# Nanobody mutants against ATP synthase subunit F

The target was ATP synthase subunit F from Thermoproteota.

Target sequence: MAARRVVVVADTYTVYAFRLLGVEGYSVNSPREAARVVESLIPREDVGLVLLSAEYFDEAREAVDRFRRARSDAVIARLPTVREPGRPMDVQRELLRALGMG

Starting nanobody, numbered sequentially along the chain: EVQLQASGGGLVQAGGSLRLSCAASRSIFSFSVAGWYRQAPGKQRELVASIASDGGTVYPDSVKGRFAISRDNAENTVYLQMNSLKPEDTAVYYCNTLLFNYKNFWGQGTQVTVSS

Computed backbone of the complex, before any changes:
Amino acid sequence: MAARRVVVVADTYTVYAFRLLGVEGYSVNSPREAARVVESLIPREDVGLVLLSAEYFDEAREAVDRFRRARSDAVIARLPTVREPGRPMDVQRELLRALGMG
Amino acid sequence: EVQLQASGGGLVQAGGSLRLSCAASRSIFSFSVAGWYRQAPGKQRELVASIASDGGTVYPDSVKGRFAISRDNAENTVYLQMNSLKPEDTAVYYCNTLLFNYKNFWGQGTQVTVSS
Repeated sequence: MAARRVVVVADTYTVYAFRLLGVEGYSVNSPREAARVVESLIPREDVGLVLLSAEYFDEAREAVDRFRRARSDAVIARLPTVREPGRPMDVQRELLRALGMG
Repeated sequence: EVQLQASGGGLVQAGGSLRLSCAASRSIFSFSVAGWYRQAPGKQRELVASIASDGGTVYPDSVKGRFAISRDNAENTVYLQMNSLKPEDTAVYYCNTLLFNYKNFWGQGTQVTVSS
């Protein structure tokens, strides 16, 4: 089966963590920037899953809705990341949770 | 329908510059998200730059500060200025436009080769 790619759209620290696992990521600093990245992923037919940081999801909702309408073959989902200074994030666990794997 | 013609590729030494052009058959870039994507042999096509209808731009970290996308609505053309080119920038470059009705159109590719 041809593998579909996962792309992360989040803050820089989260993106770098996912990149260590080989996951393509786009660092964003605002909901507007996140929305632009999400829209730019629509033509990427090799992308099957977009993980968008929860902090941007509601404010970028128009772009999320556009992605869903354009890409019924793909999923865009919240990345349920809680990150605080000094608290490590378990990237592998968060990726599996977002994919529904557990 | 919409036809996109990409041009400006070629062979350049590392550290050099190239400017790619993507001309549209219709006046569409004021109302679309235009983008440049690249595909190296054996790799998937990846976003290099995009410009939204409001003029906002997106770049991946690998090209930030080196590449600049711009739009000339009067000429129906989107450009990619590529500076400080590296061998890893070698790829076929494609332009794309995404319309509000969610249809998107690809141009044919233009080869960029960066020698060391």

All complexes were modeled, and every binding outcome is a prediction drawn from those models, not a measurement.

## G56T

Computed scoring placed G56T far below the starting design. Gly56, in the binder's CDR2, had only grazed target Arg36, and the mutant could not be positioned reliably. Threonine adds bulk and restricts the backbone, but the contacts did not establish a cause.

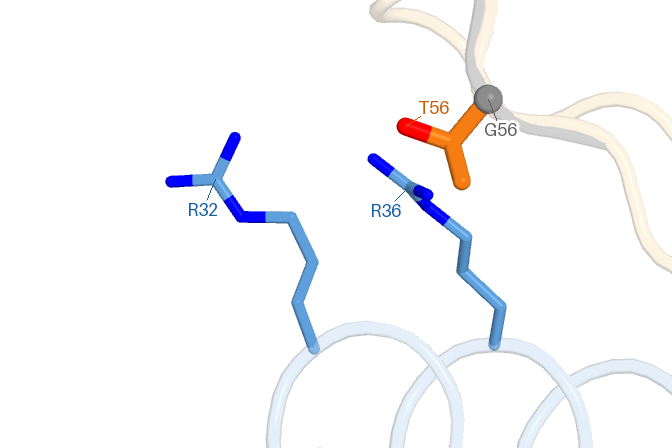
G56T laid onto the earlier pose near target Arg32 and Arg36, with the old side chain gray, the new one orange and target residues blue. Each close-up shows one of several predicted models, with close polar atoms joined by dashes; the text counts only contacts that most of the models share.

## S32L, V33I and Y102G

Together, S32L, V33I and Y102G likely disfavored complex formation strongly. In the binder's CDR1, Ser32 had lacked a stable contact and Val33 had brushed target Glu39 and Ser40, while Tyr102 in CDR3 had rested against target Arg66 and Ala70. No dependable complex emerged, and no single change could be blamed.

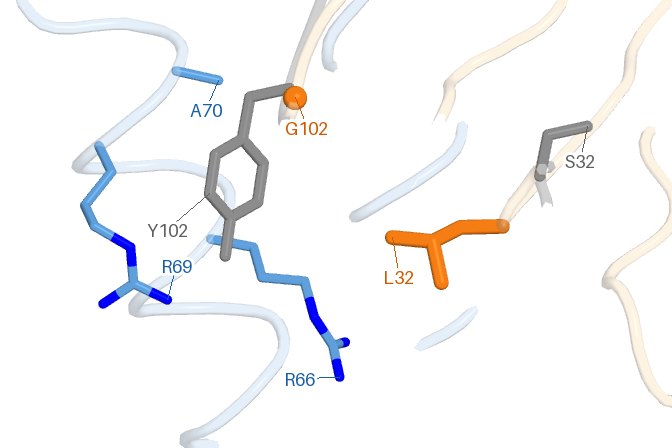
Y102G and S32L laid onto the earlier pose, with target Arg66, Arg69 and Ala70.

## S32L, G56T and F100R

The S32L, G56T and F100R mutant showed greatly improved predicted binding and became the current lead. Binder Leu32 now lay against target Glu39 and Arg66, and Thr56 against target Arg32 and Arg36. Both plausibly added packing along the carbon stems of these charged helical residues. CDR3 position 100 made no persistent contact as either phenylalanine or arginine. Since G56T had fared poorly alone, the gain could be credited only to the combination.

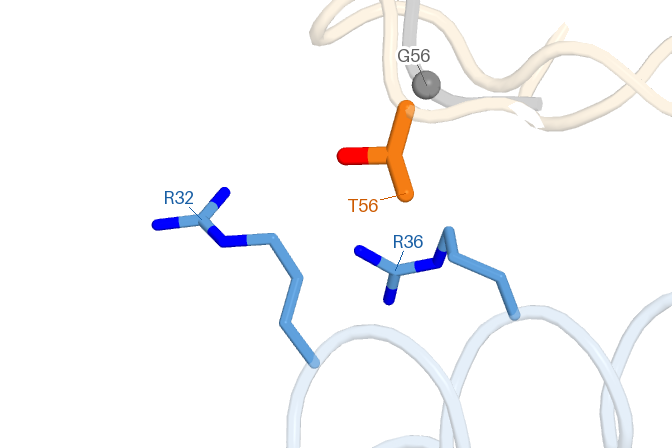
G56T beside target Arg32 and Arg36.

## L32R, V33F and T56G

Predicted affinity following L32R, V33F and T56G was about unchanged, and the current lead was kept. Binder Arg32 formed a salt bridge with target Glu39 but lay against the like-charged Arg66. Binder Phe33 packed against target Glu39, Ser40 and Pro43. Gly56 only skimmed target Arg36, and binder Asp54 lost a salt bridge to target Arg32. These gains and losses may have canceled.

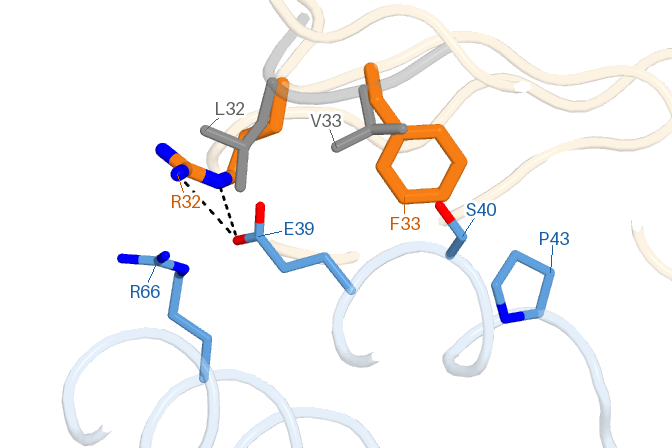
L32R and V33F with target Glu39, Ser40, Pro43 and Arg66.

## S50N, L98F and N104Y

Swapped into the current lead, S50N, L98F and N104Y severely impaired modeled binding. Ser50 in the binder's CDR2 had hydrogen-bonded to target Ser40, while Leu98 and Asn104 in CDR3 had met target Ile42 and Pro43, respectively. The mutant's placement was uncertain. All three replacements were larger, so crowding was a possible cause.

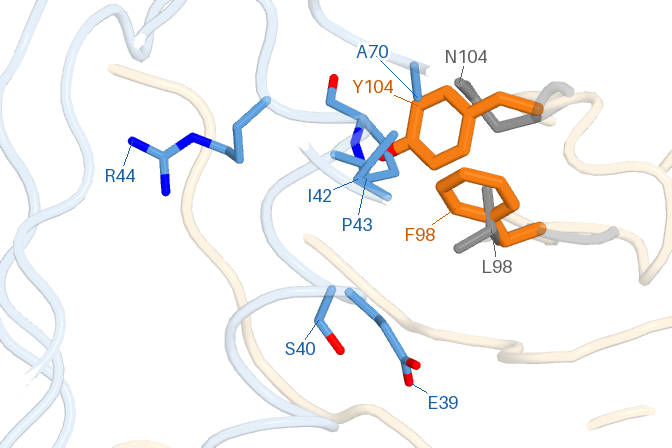
N104Y and L98F laid onto the earlier pose, with target Glu39, Ser40, Ile42, Pro43, Arg44 and Ala70.

## Y102G

With Y102G in the binder, affinity was predicted to rise, and this mutant became the current lead. Binder Tyr102 had packed against target Arg66, Arg69 and Ala70 and hydrogen-bonded to Arg69, whereas glycine only brushed target Ile42 and Ala70. The contacts therefore did not explain the gain, although a more flexible CDR3 may have settled more easily.

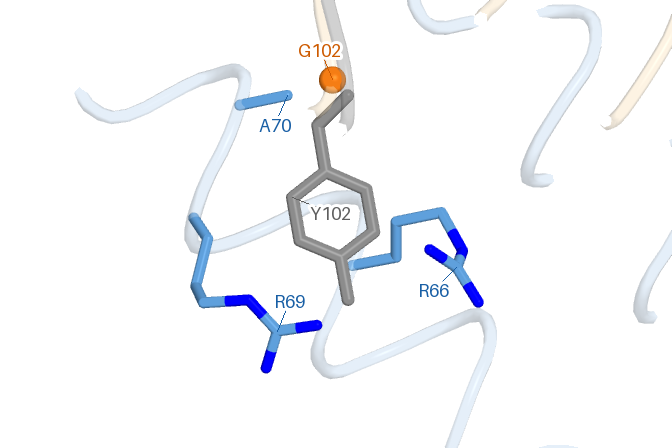
Y102G near target Arg66, Arg69 and Ala70.

## V58L, L98Q and R100K

The modeling ranked V58L, L98Q and R100K far below the current lead. Leu58, in the binder's CDR2, kept valine's contacts with target Arg36 and Val37, and Lys100 kept a backbone hydrogen bond that Arg100 had by then formed with target Arg66. Gln98 still met target Ile42 but traded packing against Glu39 for a hydrogen bond to its backbone. A polar group beside Ile42 may have been costly, as may the renewed loss of the bridge from binder Asp54 to target Arg32.

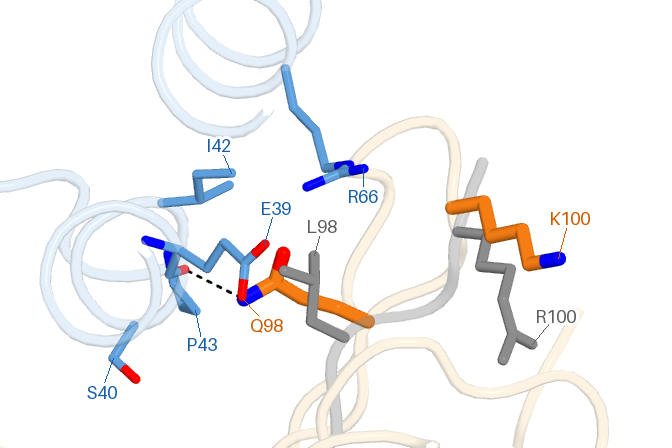
L98Q and R100K with target Glu39, Ser40, Ile42, Pro43 and Arg66.

## L32R, T56G and N104S

The combination of L32R, T56G and N104S likely disfavored complex formation. Binder Arg32 again paired with target Glu39 while facing the positive Arg66, and Ser104 stayed against target Pro43. Gly56 gave up threonine's packing against target Arg32 and Arg36, and binder Ala52 also lost contact with Arg36. The new salt bridge apparently did not offset repulsion and thinner packing.

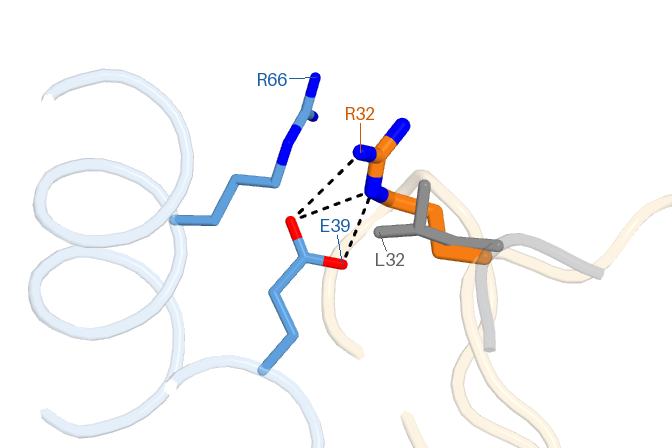
L32R with target Glu39 and Arg66.

## N104L

The N104L mutant showed sharply reduced predicted binding. Binder Asn104 had rested against Pro43, in a target loop, and leucine yielded no credible arrangement of the complex. A hydrophobic group might seem suited to proline, so asparagine's shape or polarity may have mattered to CDR3 itself.

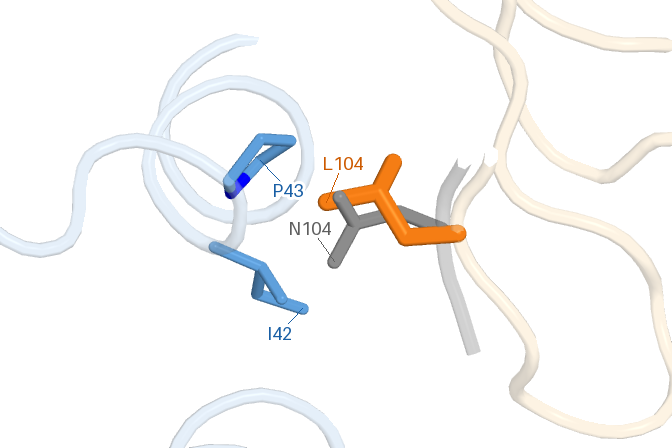
N104L laid onto the earlier pose, with target Ile42 and Pro43.

## D54P

Computed affinity following D54P turned out much lower. Asp54, in the binder's CDR2, had formed salt bridges with target Arg32 and Arg36, which lie one helical turn apart. Proline removed the negative charge and constrained the backbone, either of which could explain why no reliable binding mode was found.

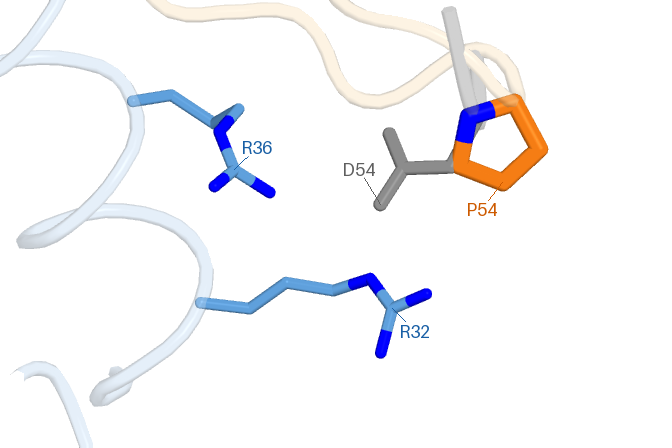
D54P laid onto the earlier pose, with target Arg32 and Arg36.

## D54Y

Introduced into the current lead, D54Y greatly impaired predicted binding. Tyrosine could not replace the binder's salt bridges to target Arg32 and Arg36, and the complex was again poorly defined. The similar results for two very different neutral residues suggested that the charge mattered.

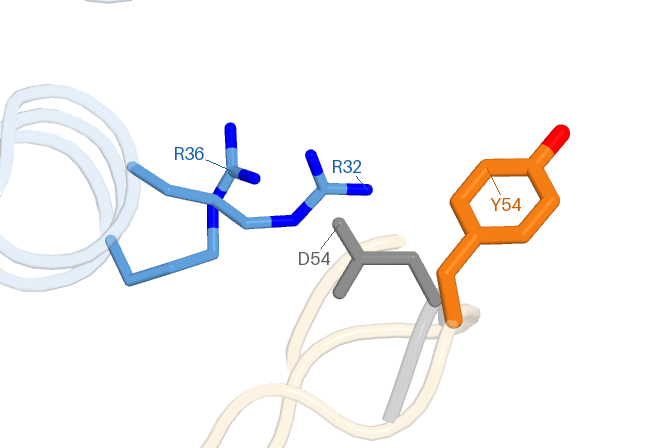
D54Y laid onto the earlier pose, with target Arg32 and Arg36.

## L32Y

When the binder carried L32Y, its affinity was expected to hold roughly steady, so leucine was retained. Tyr32 preserved the packing against target Glu39 and Arg66 and added hydrogen bonds to target Arg36 and Glu39. Such bonds may gain little when they merely replace bonds to water.

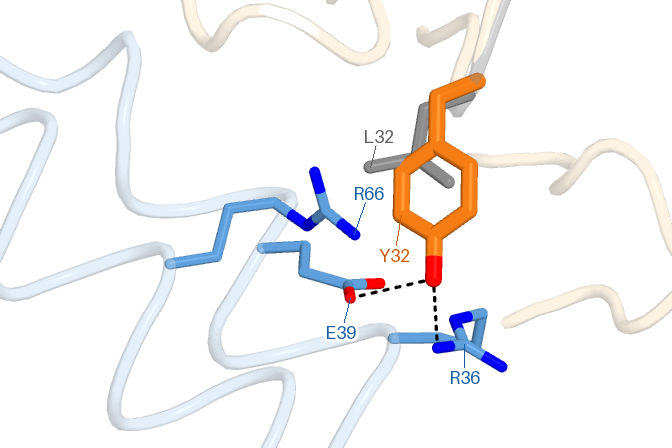
L32Y with target Arg36, Glu39 and Arg66.

## T56P

Computed scoring put T56P well beneath the current lead, by a large margin. Binder Thr56 had lain against both target Arg32 and Arg36, while proline reached only Arg32. The lost contact may have contributed, and the rigid ring may have strained the CDR2 turn.

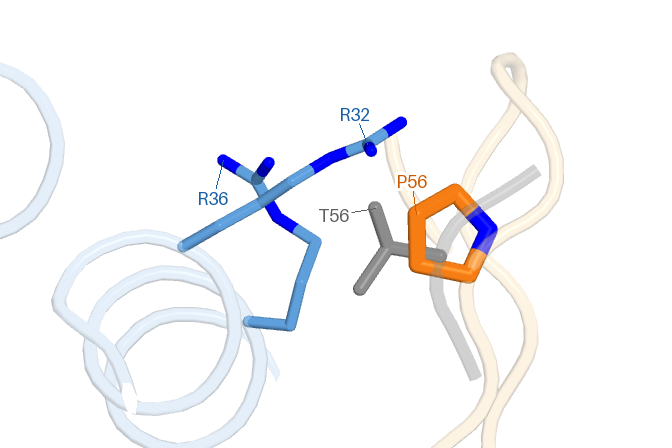
T56P beside target Arg32 and Arg36.

## L32Y, S50A and G102T

Jointly, L32Y, S50A and G102T likely disfavored complex formation to a large degree. The model could not settle on a placement. Since L32Y alone had been tolerated, suspicion fell on binder Ala50, which could not keep serine's hydrogen bond to target Ser40, and on Thr102, which restored bulk near target Ile42 and Ala70. Their effects were not separated.

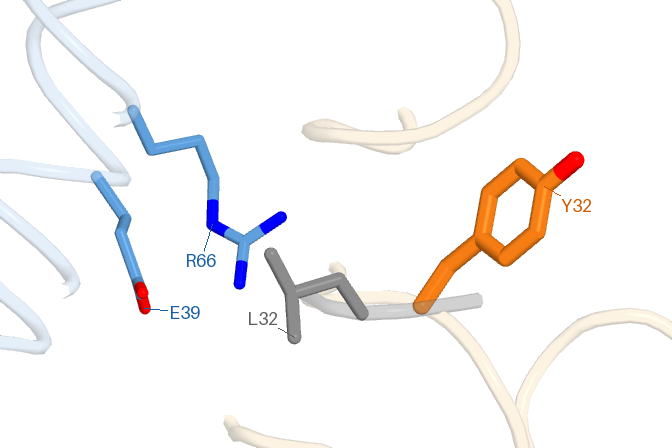
L32Y laid onto the earlier pose, with target Glu39 and Arg66.

## N96G

The N96G mutant showed far weaker modeled binding. Asn96, at the base of the binder's CDR3, had packed against target Pro43, and the glycine mutant had no well-supported position on the target. Removing the side chain may have left a gap or loosened the loop.

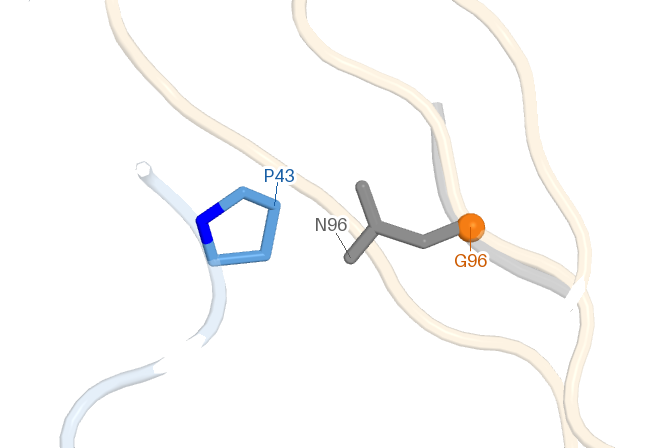
N96G laid onto the earlier pose, with target Pro43.

## V58F

Predicted affinity following V58F was higher, and this mutant became the current lead. Binder Val58 had touched target Arg36 and Val37. Phenylalanine kept Val37 and reached target Tyr26, Val28 and Glu33, spanning a largely hydrophobic patch between a strand and a helix. This packing apparently outweighed the loss of binder Asp54's salt bridge and Thr56's contact with target Arg36, and of binder Asp61's salt bridge with target Arg19.

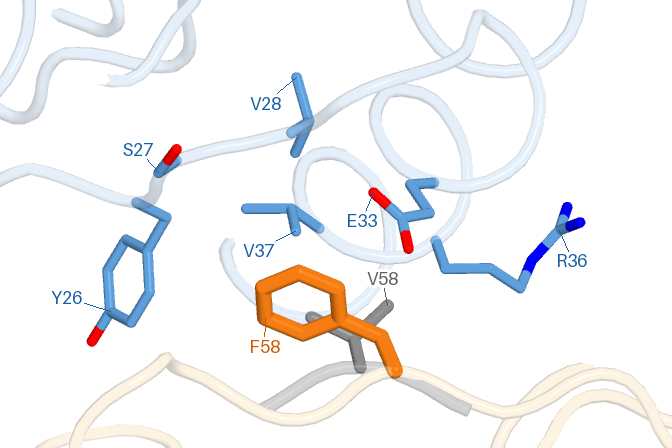
V58F with target Tyr26, Ser27, Val28, Glu33, Arg36 and Val37.

## N104E

Placed in the current lead, N104E drastically impaired predicted binding. The contact of binder Asn104 with target Pro43 gave way to an unresolved complex. Both glutamate and leucine had now fared poorly as single changes, suggesting a specific need for a compact, neutral polar residue.

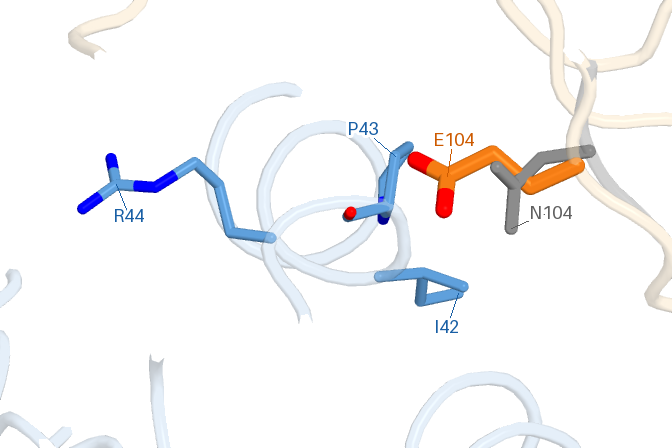
N104E laid onto the earlier pose, with target Ile42, Pro43 and Arg44.

## F58S

Once the binder carried F58S, its affinity was predicted to fall steeply. Serine was presumably too small and polar to cover target Tyr26, Val28, Glu33 and Val37 as binder Phe58 had, and no trustworthy complex was obtained.

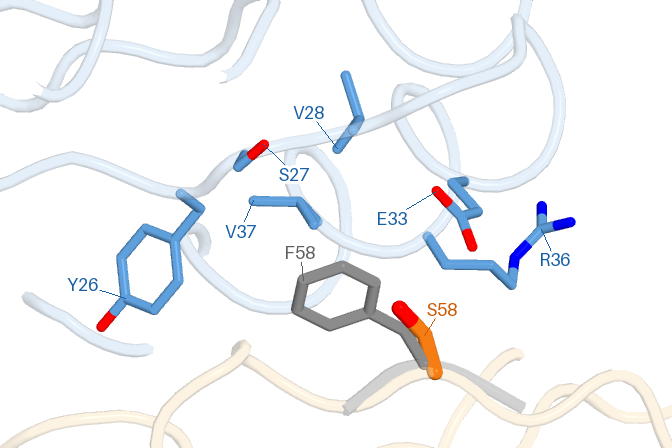
F58S laid onto the earlier pose, with target Tyr26, Ser27, Val28, Glu33, Arg36 and Val37.

## Final design and target preferences

The best design carried S32L, G56T, V58F, F100R and Y102G. Its predicted binding was far better than that of the starting nanobody, and its interface was modeled with confidence.

Final sequence: EVQLQASGGGLVQAGGSLRLSCAASRSIFSFLVAGWYRQAPGKQRELVASIASDGTTFYPDSVKGRFAISRDNAENTVYLQMNSLKPEDTAVYYCNTLLRNGKNFWGQGTQVTVSS

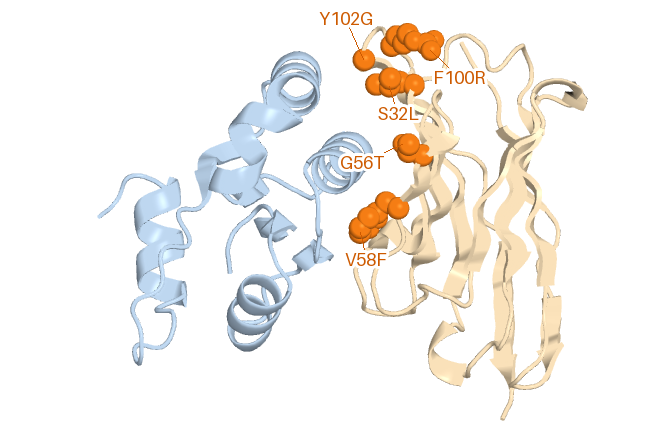
The final complex, with the target pale blue, the binder pale orange and side chains that differ from the start as orange spheres.

The predictions favored an aromatic ring at binder position 58 over target Tyr26, Val28 and Val37, and a negative charge at 54 opposite target Arg32. Position 32 accepted leucine or tyrosine against target Arg66. Around target Ile42 and Pro43, the preferred binder residues were Leu98, Asn96 and Asn104, while Ser50 hydrogen-bonded to target Ser40, although positions 50 and 98 were never varied alone. Thr56 and Arg100 entered as part of a combination and had no notable contacts in the final model. Glycine was favored over tyrosine at 102 once that combination was present.

The binder's framework, which was never varied, supplied much of the remaining interface. Tyr37 and Arg45 hydrogen-bonded to target Ser40 and Arg44, respectively, Leu47 and Pro60 met target Tyr26, Gln44 met target Arg5, and Trp106 lay against target Pro43.

The predictions argued against proline at binder positions 54 and 56, tyrosine at 54, serine at 58, glycine at 96, and leucine or glutamate at 104. Overall, they favored covering the target's hydrophobic patch and preserving the fit around Pro43, while additional polar bonds alone brought no clear gain.